# Designing a nanobody against bacterial single-stranded DNA-binding protein

How does a binder grip a surface where arginines, acidic side chains and nonpolar patches lie side by side? This site on bacterial single-stranded DNA-binding protein, formed by beta strands and their neighbouring loops, poses that problem: any polar group the binder covers gives up water and needs something in return.

The target sequence is: MSINVCTFSGRLGRDSEARYTPSGTAILEFSLAVDTGFGDKKSSFWLRCAMFGDRGQKLSQYLLKGQQVIVSGEFSPREYQAKDGTTKLSMDLRVGTVELIGGKQDGGYRDSPPPPQPKPQSSAAPSTRKPATFDDMDDDIPF

The starting nanobody is: QVQLQESGGGLVQPGGSLRLSCAASGTDFGSYYMGWYRQAPGKERELVASIFFDGDPDYAESVEGRFTISRDNVKNTLYLQMNSLKPEDTAMYYCRDFWTDSWGQGTQVTVSS

The two are predicted to dock like this:
């Protein structure tokens, strides 16, 4: 029996989405900005998460944009060839457990800019990230 | 933005087979969850098959055992193999990327004797 269990902490980039499979199994989908490194070398990546079952449906009301969580589950990096011929990597997690961290803005958490969300985008902006994420214009910004 | 285009529909006799394809273009075909819907005249769209990033499929009861969904990341293509087709399978078939909420234009499948 192989073991594949990874644990991450991160912050949701947008509200989670609840839906059902054709057979009626509940799915909760969300993405996390996961920070790496410290200080001037702080960076982040997106982790795409799905949690199956009714427990995820109960959590959806709490898994909103900006919520910090700890997730654990089966990690699968997946290569694919983009339209422009480049190879890209999707960081996917089938979530087994979720734990919410804090009830409000994490006061001790250092701001770092999130990467662009994994939506159709071709941001050519230099990907160098400041250490801050969610540092946005009116303290609101998106990413 | 992901763009989706279906193909492979057509006219077939009951008991026959068809293989639908959905070509995806764009930089984000790393979609986590995709599926096939169908819509018969006068009815609402119905999700009949879905597939997750790890290739784990899920099927509606009405097609389980007869339809097989798969994906080919090298070709950026989603497939639906339809076997043992019945007149009740007659519909316009659409693929969907749930993350981007993108739809194809659809491909018609008609099963009649």
């Amino acid at each position: 029996m192989s073991i594949n269990v990874c644990t991450f902490s991160g912050r949701l980039g947008r509200d989670s989405e609840a839906r059902y499979t054709p057979s009626g199994t509940a799915i909760l989908e969300f993405s996390l900005a996961v920070d790496t490194g410290f200080g001037d070398k702080k960076s982040s990546f997106w982790l795409r998460c799905a949690m199956f079952g009714d427990r995820g449906q109960k959590l959806s009301q709490y898994l909103l944009k900006g919520q910090q969580v700890i997730v654990s589950g089966e990690f699968s990096p997946r290569e694919y060839q983009a339209k422009d011929g480049t190879t890209k990597l999707s960081m996917d997690l089938r979530v087994g457990t979720v734990e919410l961290i804090g009830g409000k803005q994490d006061g001790g958490y250092r701001d770092s800019p999130p990467p662009p969300q994994p939506k159709p985008q071709s941001s050519a902006a230099p990907s160098t990230r400041k250490p801050a994420t969610f540092d946005d214009m009116d303290d609101d910004i998106p990413f | 933005q992901v763009q989706l285009q279906e193909s492979g529909g057509g006219l077939v006799q009951p008991g026959g087979s068809l293989r639908l394809s959905c070509a995806a273009s764009g930089t984000d075909f790393g979609s986590y969850y995709m599926g096939w819907y169908r819509q018969a005249p006068g009815k609402e769209r119905e999700l009949v098959a879905s597939i997750f990033f790890d290739g784990d499929p899920d099927y509606a009861e009405s097609v389980e055992g007869r339809f097989t969904i798969s994906r080919d990341n090298v070709k950026n293509t989603l497939y639906l193999q339809m076997n043992s087709l019945k007149p009740e399978d007659t519909a316009m078939y659409y693929c969907r990327d749930f993350w981007t909420d993108s739809w194809g234009q659809g491909t018609q499948v008609t099963v009649s004797s």

All structures and binding changes here are computed predictions, and none has been confirmed by measurement. Residues are numbered sequentially along each chain, without an antibody numbering scheme. Each mutant is made from the template, meaning the best design so far, and every mutation is in the binder, whose three binding loops are CDR1, CDR2 and CDR3.

1. In CDR1, Tyr32 lies against target Glu29, Arg48, Cys49, Ala50 and Asp92 and hydrogen-bonds to the backbone of Ala50 and Leu93. Binder Tyr33 touches target Arg19, Ile27 and Glu29. In your view, is Tyr32→Ser with Tyr33→Arg a gain or a loss for binding? Prediction: seemingly a loss. No reliable pose emerges. Removing both rings probably costs too much packing, though the two effects cannot be separated.

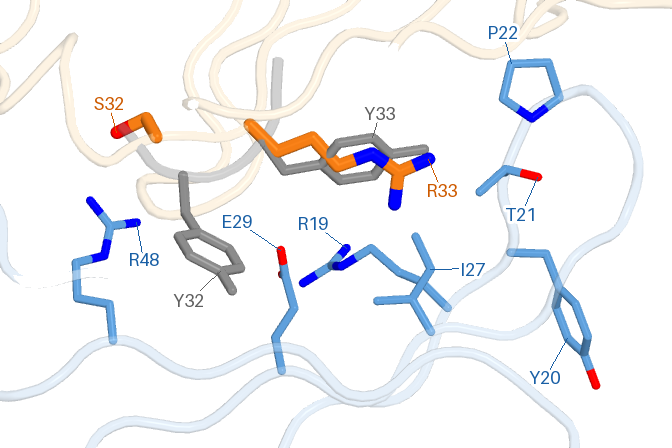
Tyr32→Ser and Tyr33→Arg laid onto the template's pose, with old side chains gray, new ones orange and target residues, including Arg19, Glu29 and Arg48, blue. The close-ups each come from a single predicted structure, whose polar contacts are dashed; the text goes by what most predictions agree on, which may be fewer bonds.

2. Asp58 in CDR2 rests against target Thr21 and Pro22 and hydrogen-bonds to Thr21 and Ser23. How would Asp58→Trp change the interaction? Prediction: it would weaken it. The binder cannot be placed with confidence. A bulky indole is probably a poor substitute for a small carboxylate that accepts hydrogen bonds from this loop.

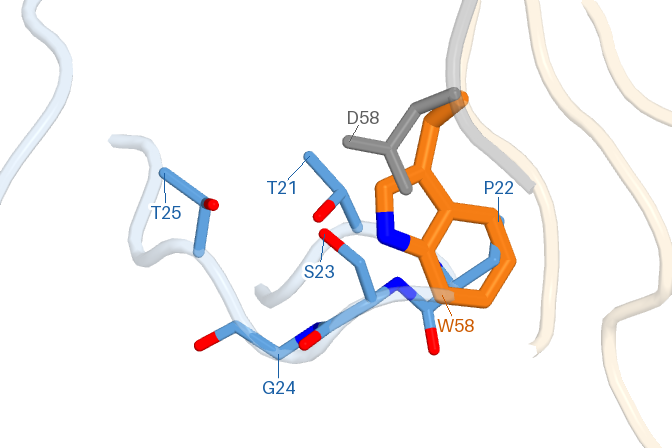
Asp58→Trp laid onto the template's pose, beside target Thr21, Pro22 and Ser23.

3. Asp56 in CDR2 forms a salt bridge with target Arg94, while Trp99 in CDR3 touches target Arg14 and Ser31. Would the binder bind better or worse after Asp56→Tyr and Trp99→Tyr? Prediction: worse, apparently. The pose is too uncertain to read new contacts from. The missing charge, the smaller ring at 99 or both could be responsible.

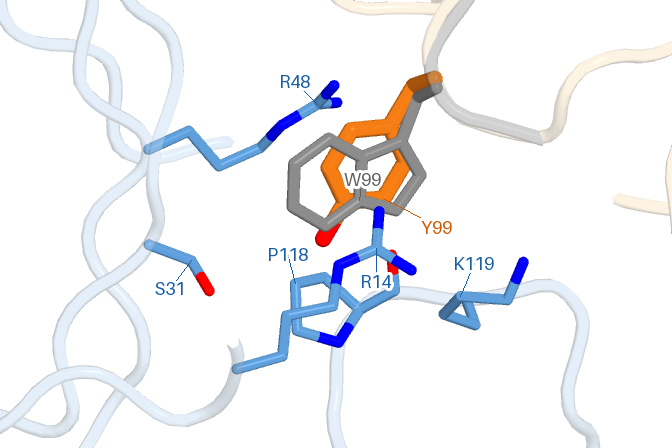
Trp99→Tyr laid onto the template's pose, near target Arg14, Ser31 and Arg48.

4. Binder Ser31 grazes target Arg48 and Arg78, and binder Tyr32 both packs against the strands and hydrogen-bonds to their backbone. Does Ser31→Gly with Tyr32→Phe render the binder less effective? Prediction: no, far more effective. This mutant becomes the template. Phe32 keeps the ring's packing partners without the hydrogen bonds, and binder Gly30 loses its backbone bond to target Arg48. Perhaps the hydroxyl's bonds do not repay the cost of burying it, or glycine lets the loop settle more comfortably.

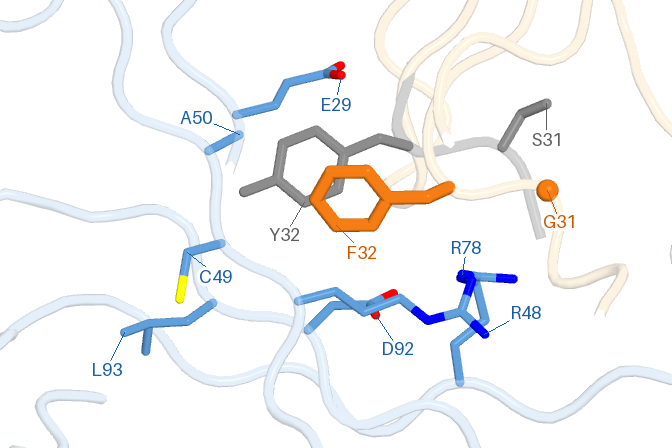
Ser31→Gly and Tyr32→Phe among target Glu29, Arg48, Ala50, Arg78 and Asp92.

5. Tyr59 in CDR2 only brushes target Pro22 and Ser23. Does the binder bind better with Tyr59→Glu? Prediction: no, about the same, so the template stays. Glu59 is equally peripheral, which may explain the indifference, although binder Asn73 gains contact with target Arg78 elsewhere.

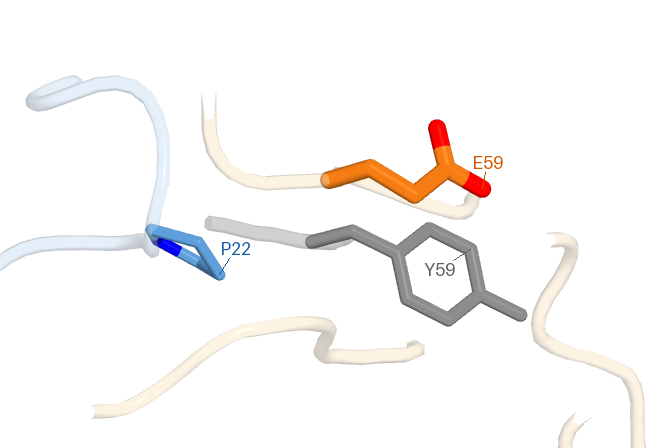
Tyr59→Glu beside target Pro22.

6. In CDR1, Asp28 scarcely reaches target Arg48, while Phe32 covers the patch around target Ala50. If we introduced Asp28→Glu and Phe32→Tyr, should we expect improvement? Prediction: no, expect a steep decline. Glu28 grazes target Tyr80. Binder Tyr32 hydrogen-bonds to the backbone of target Arg48, Ala50 and Leu93 but loses packing against Glu29 and Cys49. With mutant 4, this suggests that the patch prefers a plain ring, though neither comparison isolates position 32.

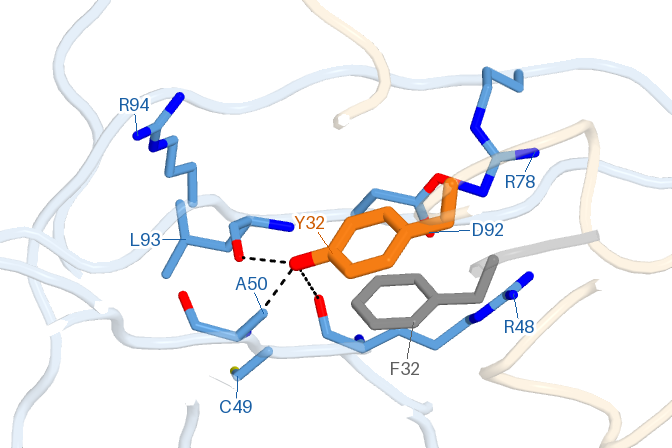
Phe32→Tyr among target Arg48, Cys49, Ala50, Asp92 and Leu93.

7. Gly30 in CDR1 hydrogen-bonds through its backbone to target Arg78, and Pro57 in CDR2 has no lasting target contact. Would you call Gly30→Asp with Pro57→Thr a gain or a loss? Prediction: seemingly a large gain, and both mutations enter the template. Asp30 keeps the backbone bond and adds a salt bridge to target Arg48, despite the like charge of target Glu29 nearby. The pose shifts, and binder Asn73, Phe98 and Trp99 gain contacts with target Arg78, Arg19 and Arg14, respectively. The salt bridge is a plausible cause, but Thr57, still off the interface, could help indirectly.

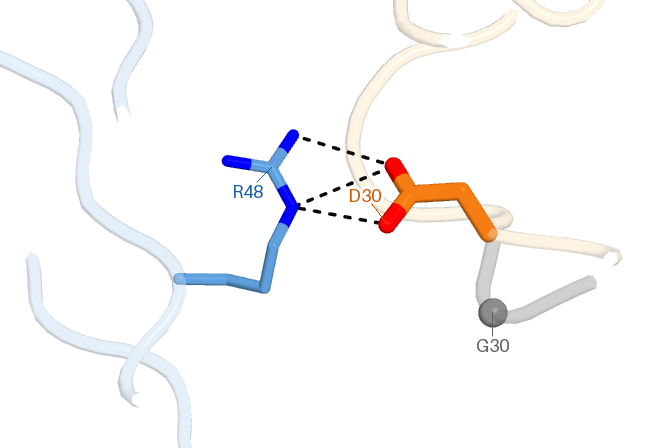
Gly30→Asp beside target Arg48, with the old binder laid onto the new pose.

8. Binder Asp30 now pairs with target Arg48, and binder Gly31 lightly touches target Arg78. How would Asp30→Gly and Gly31→Ser change the interaction? Prediction: they would weaken it. In a shifted pose, the backbones of Gly30 and Ser31 bond to target Arg48 and Arg78, respectively, while binder Tyr33, Phe53 and Asn73 lose some packing. Backbone bonds seem not to replace the charge pair, and retaining Thr57 does not prevent the decline.

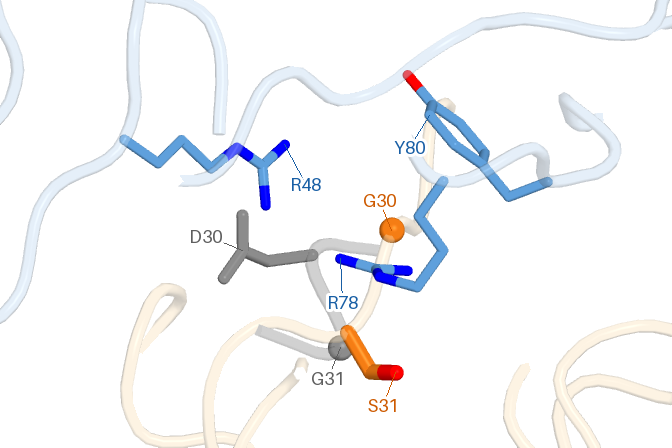
Asp30→Gly and Gly31→Ser near target Arg48, Arg78 and Tyr80, with the old binder laid onto the new pose.

9. In the template, Asp28 leans on target Pro120, and Asp30 holds its bridge to target Arg48. Would binding be better or worse after Asp28→Arg and Asp30→Pro? Prediction: much worse, apparently. Arg28 finds a salt bridge with target Glu79, but Pro30 hardly meets target Arg78. The pose moves, and binder Tyr33, Phe53 and Asn76 lose contacts. Proline removes the charge and restricts the backbone, which may outweigh the new bridge, though Arg28 could itself pull the loop out of place.

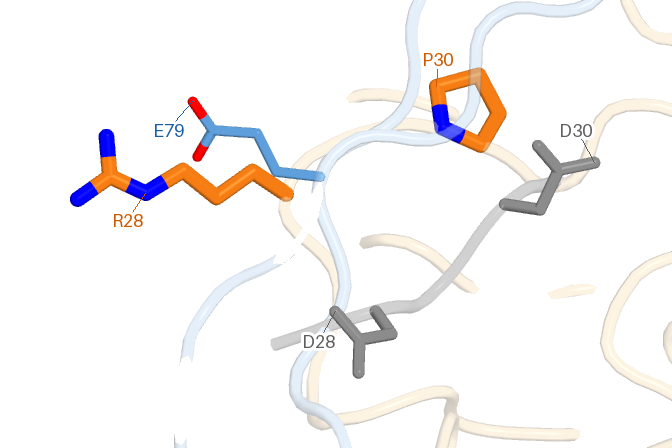
Asp28→Arg and Asp30→Pro with target Glu79, the old binder laid onto the new pose.

10. Binder Phe52, in CDR2, sits against target Ile27 and the target's own Phe52. Does Phe52→Leu render the binder less effective? Prediction: no, more effective, and Leu52 joins the template. The pose adjusts so that leucine touches target Ala50 and Phe52. This single mutation earns the credit, probably because a smaller, branched hydrophobic side chain fits the nonpolar patch better.

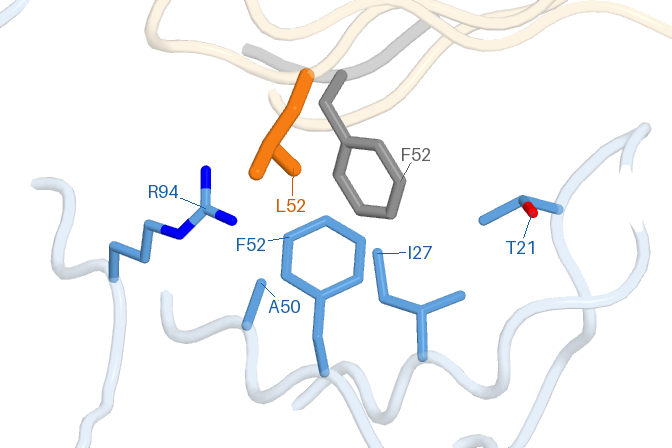
Binder Phe52→Leu near target Ile27, Ala50 and Phe52.

11. Binder Leu52 occupies that patch, while Trp99 spreads across target Arg14, Glu17, Glu29, Phe30, Ser31 and Arg48. Does the binder bind better with Leu52→Asp and Trp99→Asp? Prediction: no, far worse. No dependable pose is found. Both mutations trade packing surface for a short, charged side chain, which would probably face nonpolar groups at 52 and nearby glutamates at 99.

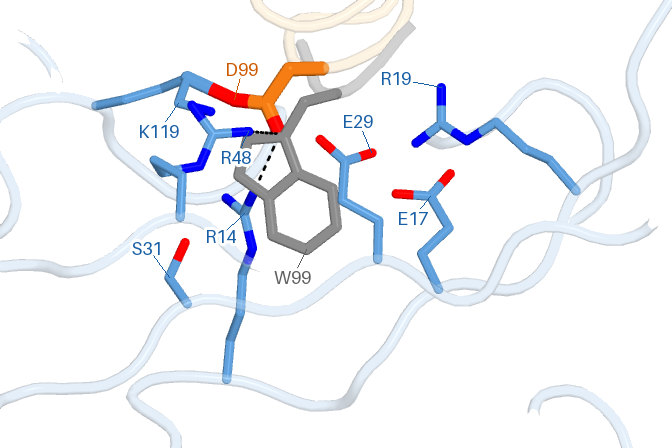
Trp99→Asp near target Arg14, Glu17, Glu29, Ser31 and Arg48.

12. Binder Phe32 covers target Cys49, Ala50 and their charged neighbours, and binder Asp56 pairs with target Arg94. Should we expect improvement from Phe32→His with Asp56→Asn? Prediction: no, expect a large decline. His32 makes no stable contact, and Asn56 merely skims target Phe52. As the pose shifts, binder Phe53 moves onto target Arg48 and Cys49, and binder Asp30 loses its salt bridge. The more polar ring and the neutral amide may each remove an anchor.

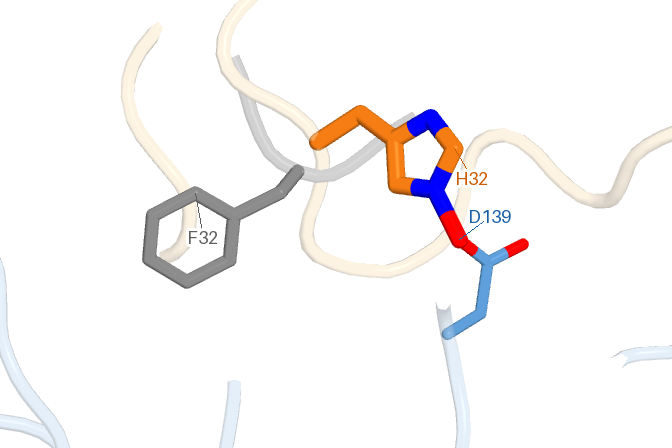
Phe32→His with target Asp139, the old binder laid onto the new pose.

13. Binder Tyr59 still lies at the fringe of target Pro22 and Ser23. On the present template, is Tyr59→Glu a gain or a loss? Prediction: seemingly neither; a wash, and it is not kept. Glu59 remains marginal, although binder Ala60 now meets target Pro22. As in mutant 5, this side chain appears to contribute little.

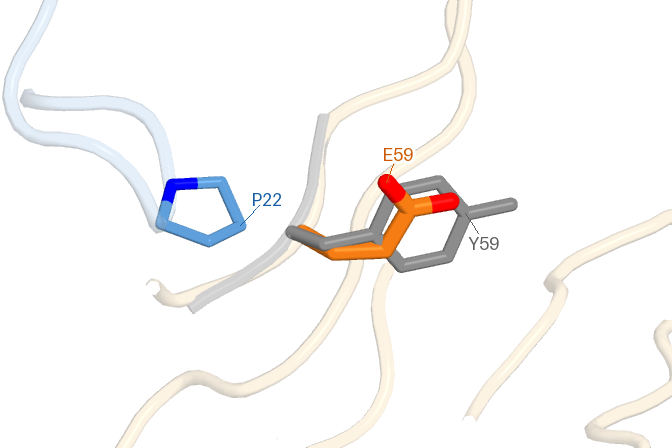
Tyr59→Glu next to target Pro22.

14. Thr27 in CDR1 makes a backbone hydrogen bond to target Lys88, and Phe53 in CDR2 spans target Ser76, Arg78, Asp92, Leu93 and Arg94. How would Thr27→Val and Phe53→Thr change the interaction? Prediction: they would weaken it. Val27 has no steady partner. Thr53 hydrogen-bonds to target Asp92 but touches only that residue and Arg78, and binder Phe32 loses target Glu29. The new bond probably cannot make up for the lost ring and the lost contact at 27.

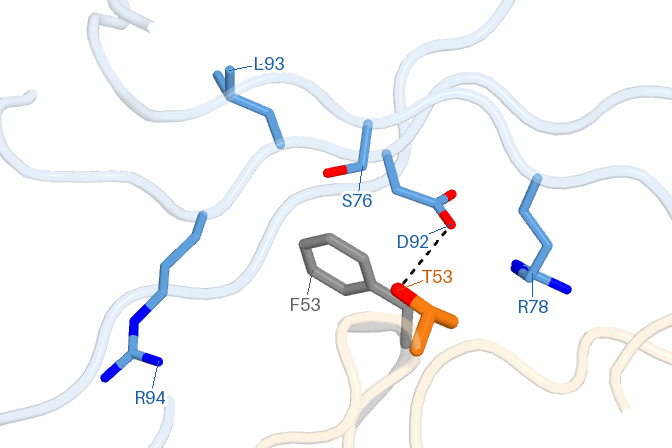
Phe53→Thr among target Ser76, Arg78, Asp92, Leu93 and Arg94.

15. Phe98 in CDR3 lies against target Arg19 and hydrogen-bonds to it through the binder's backbone. Would the binder bind better or worse after Phe98→His? Prediction: neither, it should be similar, and Phe98 stays. Histidine preserves both interactions, though binder Leu52 loses touch with target Ala50. Either flat ring seems able to serve here.

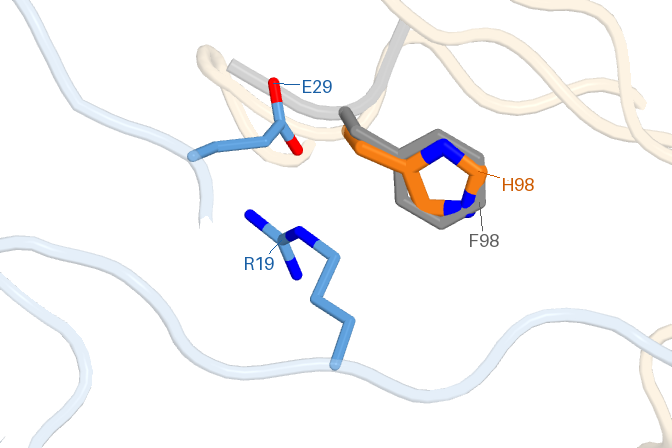
Phe98→His beside target Arg19 and Glu29.

16. Thr100 in CDR3 shares a backbone-to-backbone hydrogen bond with target Gln121. Does Thr100→Val render the binder less effective? Prediction: no; about equally effective, so the template is unchanged. Val100 makes no persistent contact, suggesting that the bond to this probably flexible target loop is worth little.

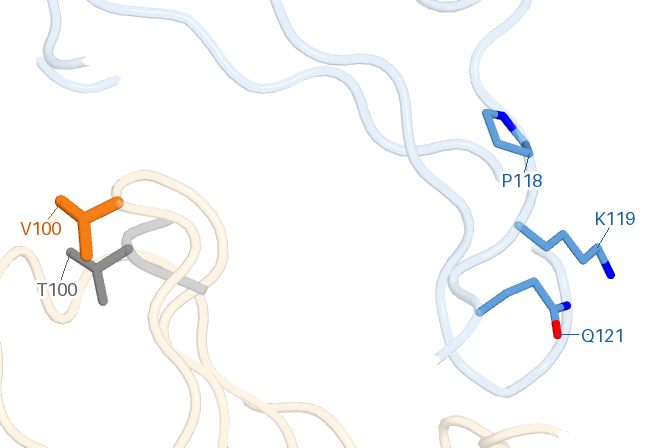
Thr100→Val near target Pro118, Lys119 and Gln121.

The best design overall is mutant 10, which carries Gly30→Asp, Ser31→Gly, Tyr32→Phe, Phe52→Leu and Pro57→Thr. It is predicted to bind far better than the starting nanobody, with a confidently modelled interface.

Its sequence is: QVQLQESGGGLVQPGGSLRLSCAASGTDFDGFYMGWYRQAPGKERELVASILFDGDTDYAESVEGRFTISRDNVKNTLYLQMNSLKPEDTAMYYCRDFWTDSWGQGTQVTVSS

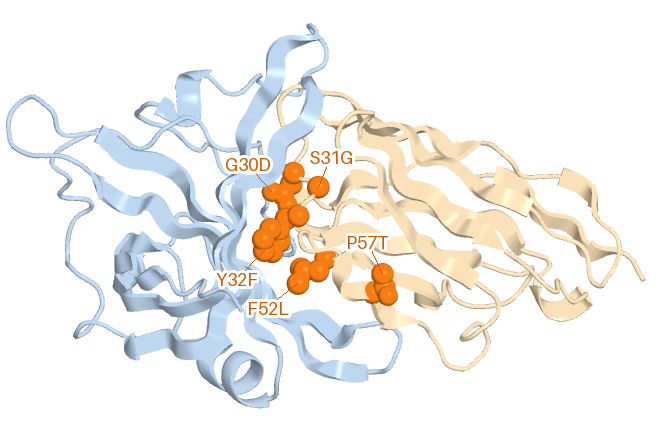
The whole final complex, with the target pale blue, the binder pale orange and side chains that differ from the start as orange spheres.

What does this target want from a binder? The predictions favor hydrophobic packing across its strands: phenylalanine at binder position 32, leucine at 52, and the large rings of Phe53 and Trp99, with Tyr33 retained. Around these they favor small acidic side chains, with binder Asp30 facing target Arg48, binder Asp56 facing target Arg94 (alongside the untested binder Asp54), and binder Asp58 bonding to target Thr21 and Ser23. Among these positions, only 52 and 58 are tested alone, so the other preferences, and any benefit from Gly31 or Thr57, are inferred from paired mutations.

Binder positions 59, 98 and 100 tolerate the substitutions tried without a predicted gain. The predictions argue against placing charge at the packing positions, removing the acids that pair with target arginines, or crowding position 58. They also discourage trading a well-seated ring for extra hydrogen bonds, since several mutants gain polar contacts and are still predicted to bind worse.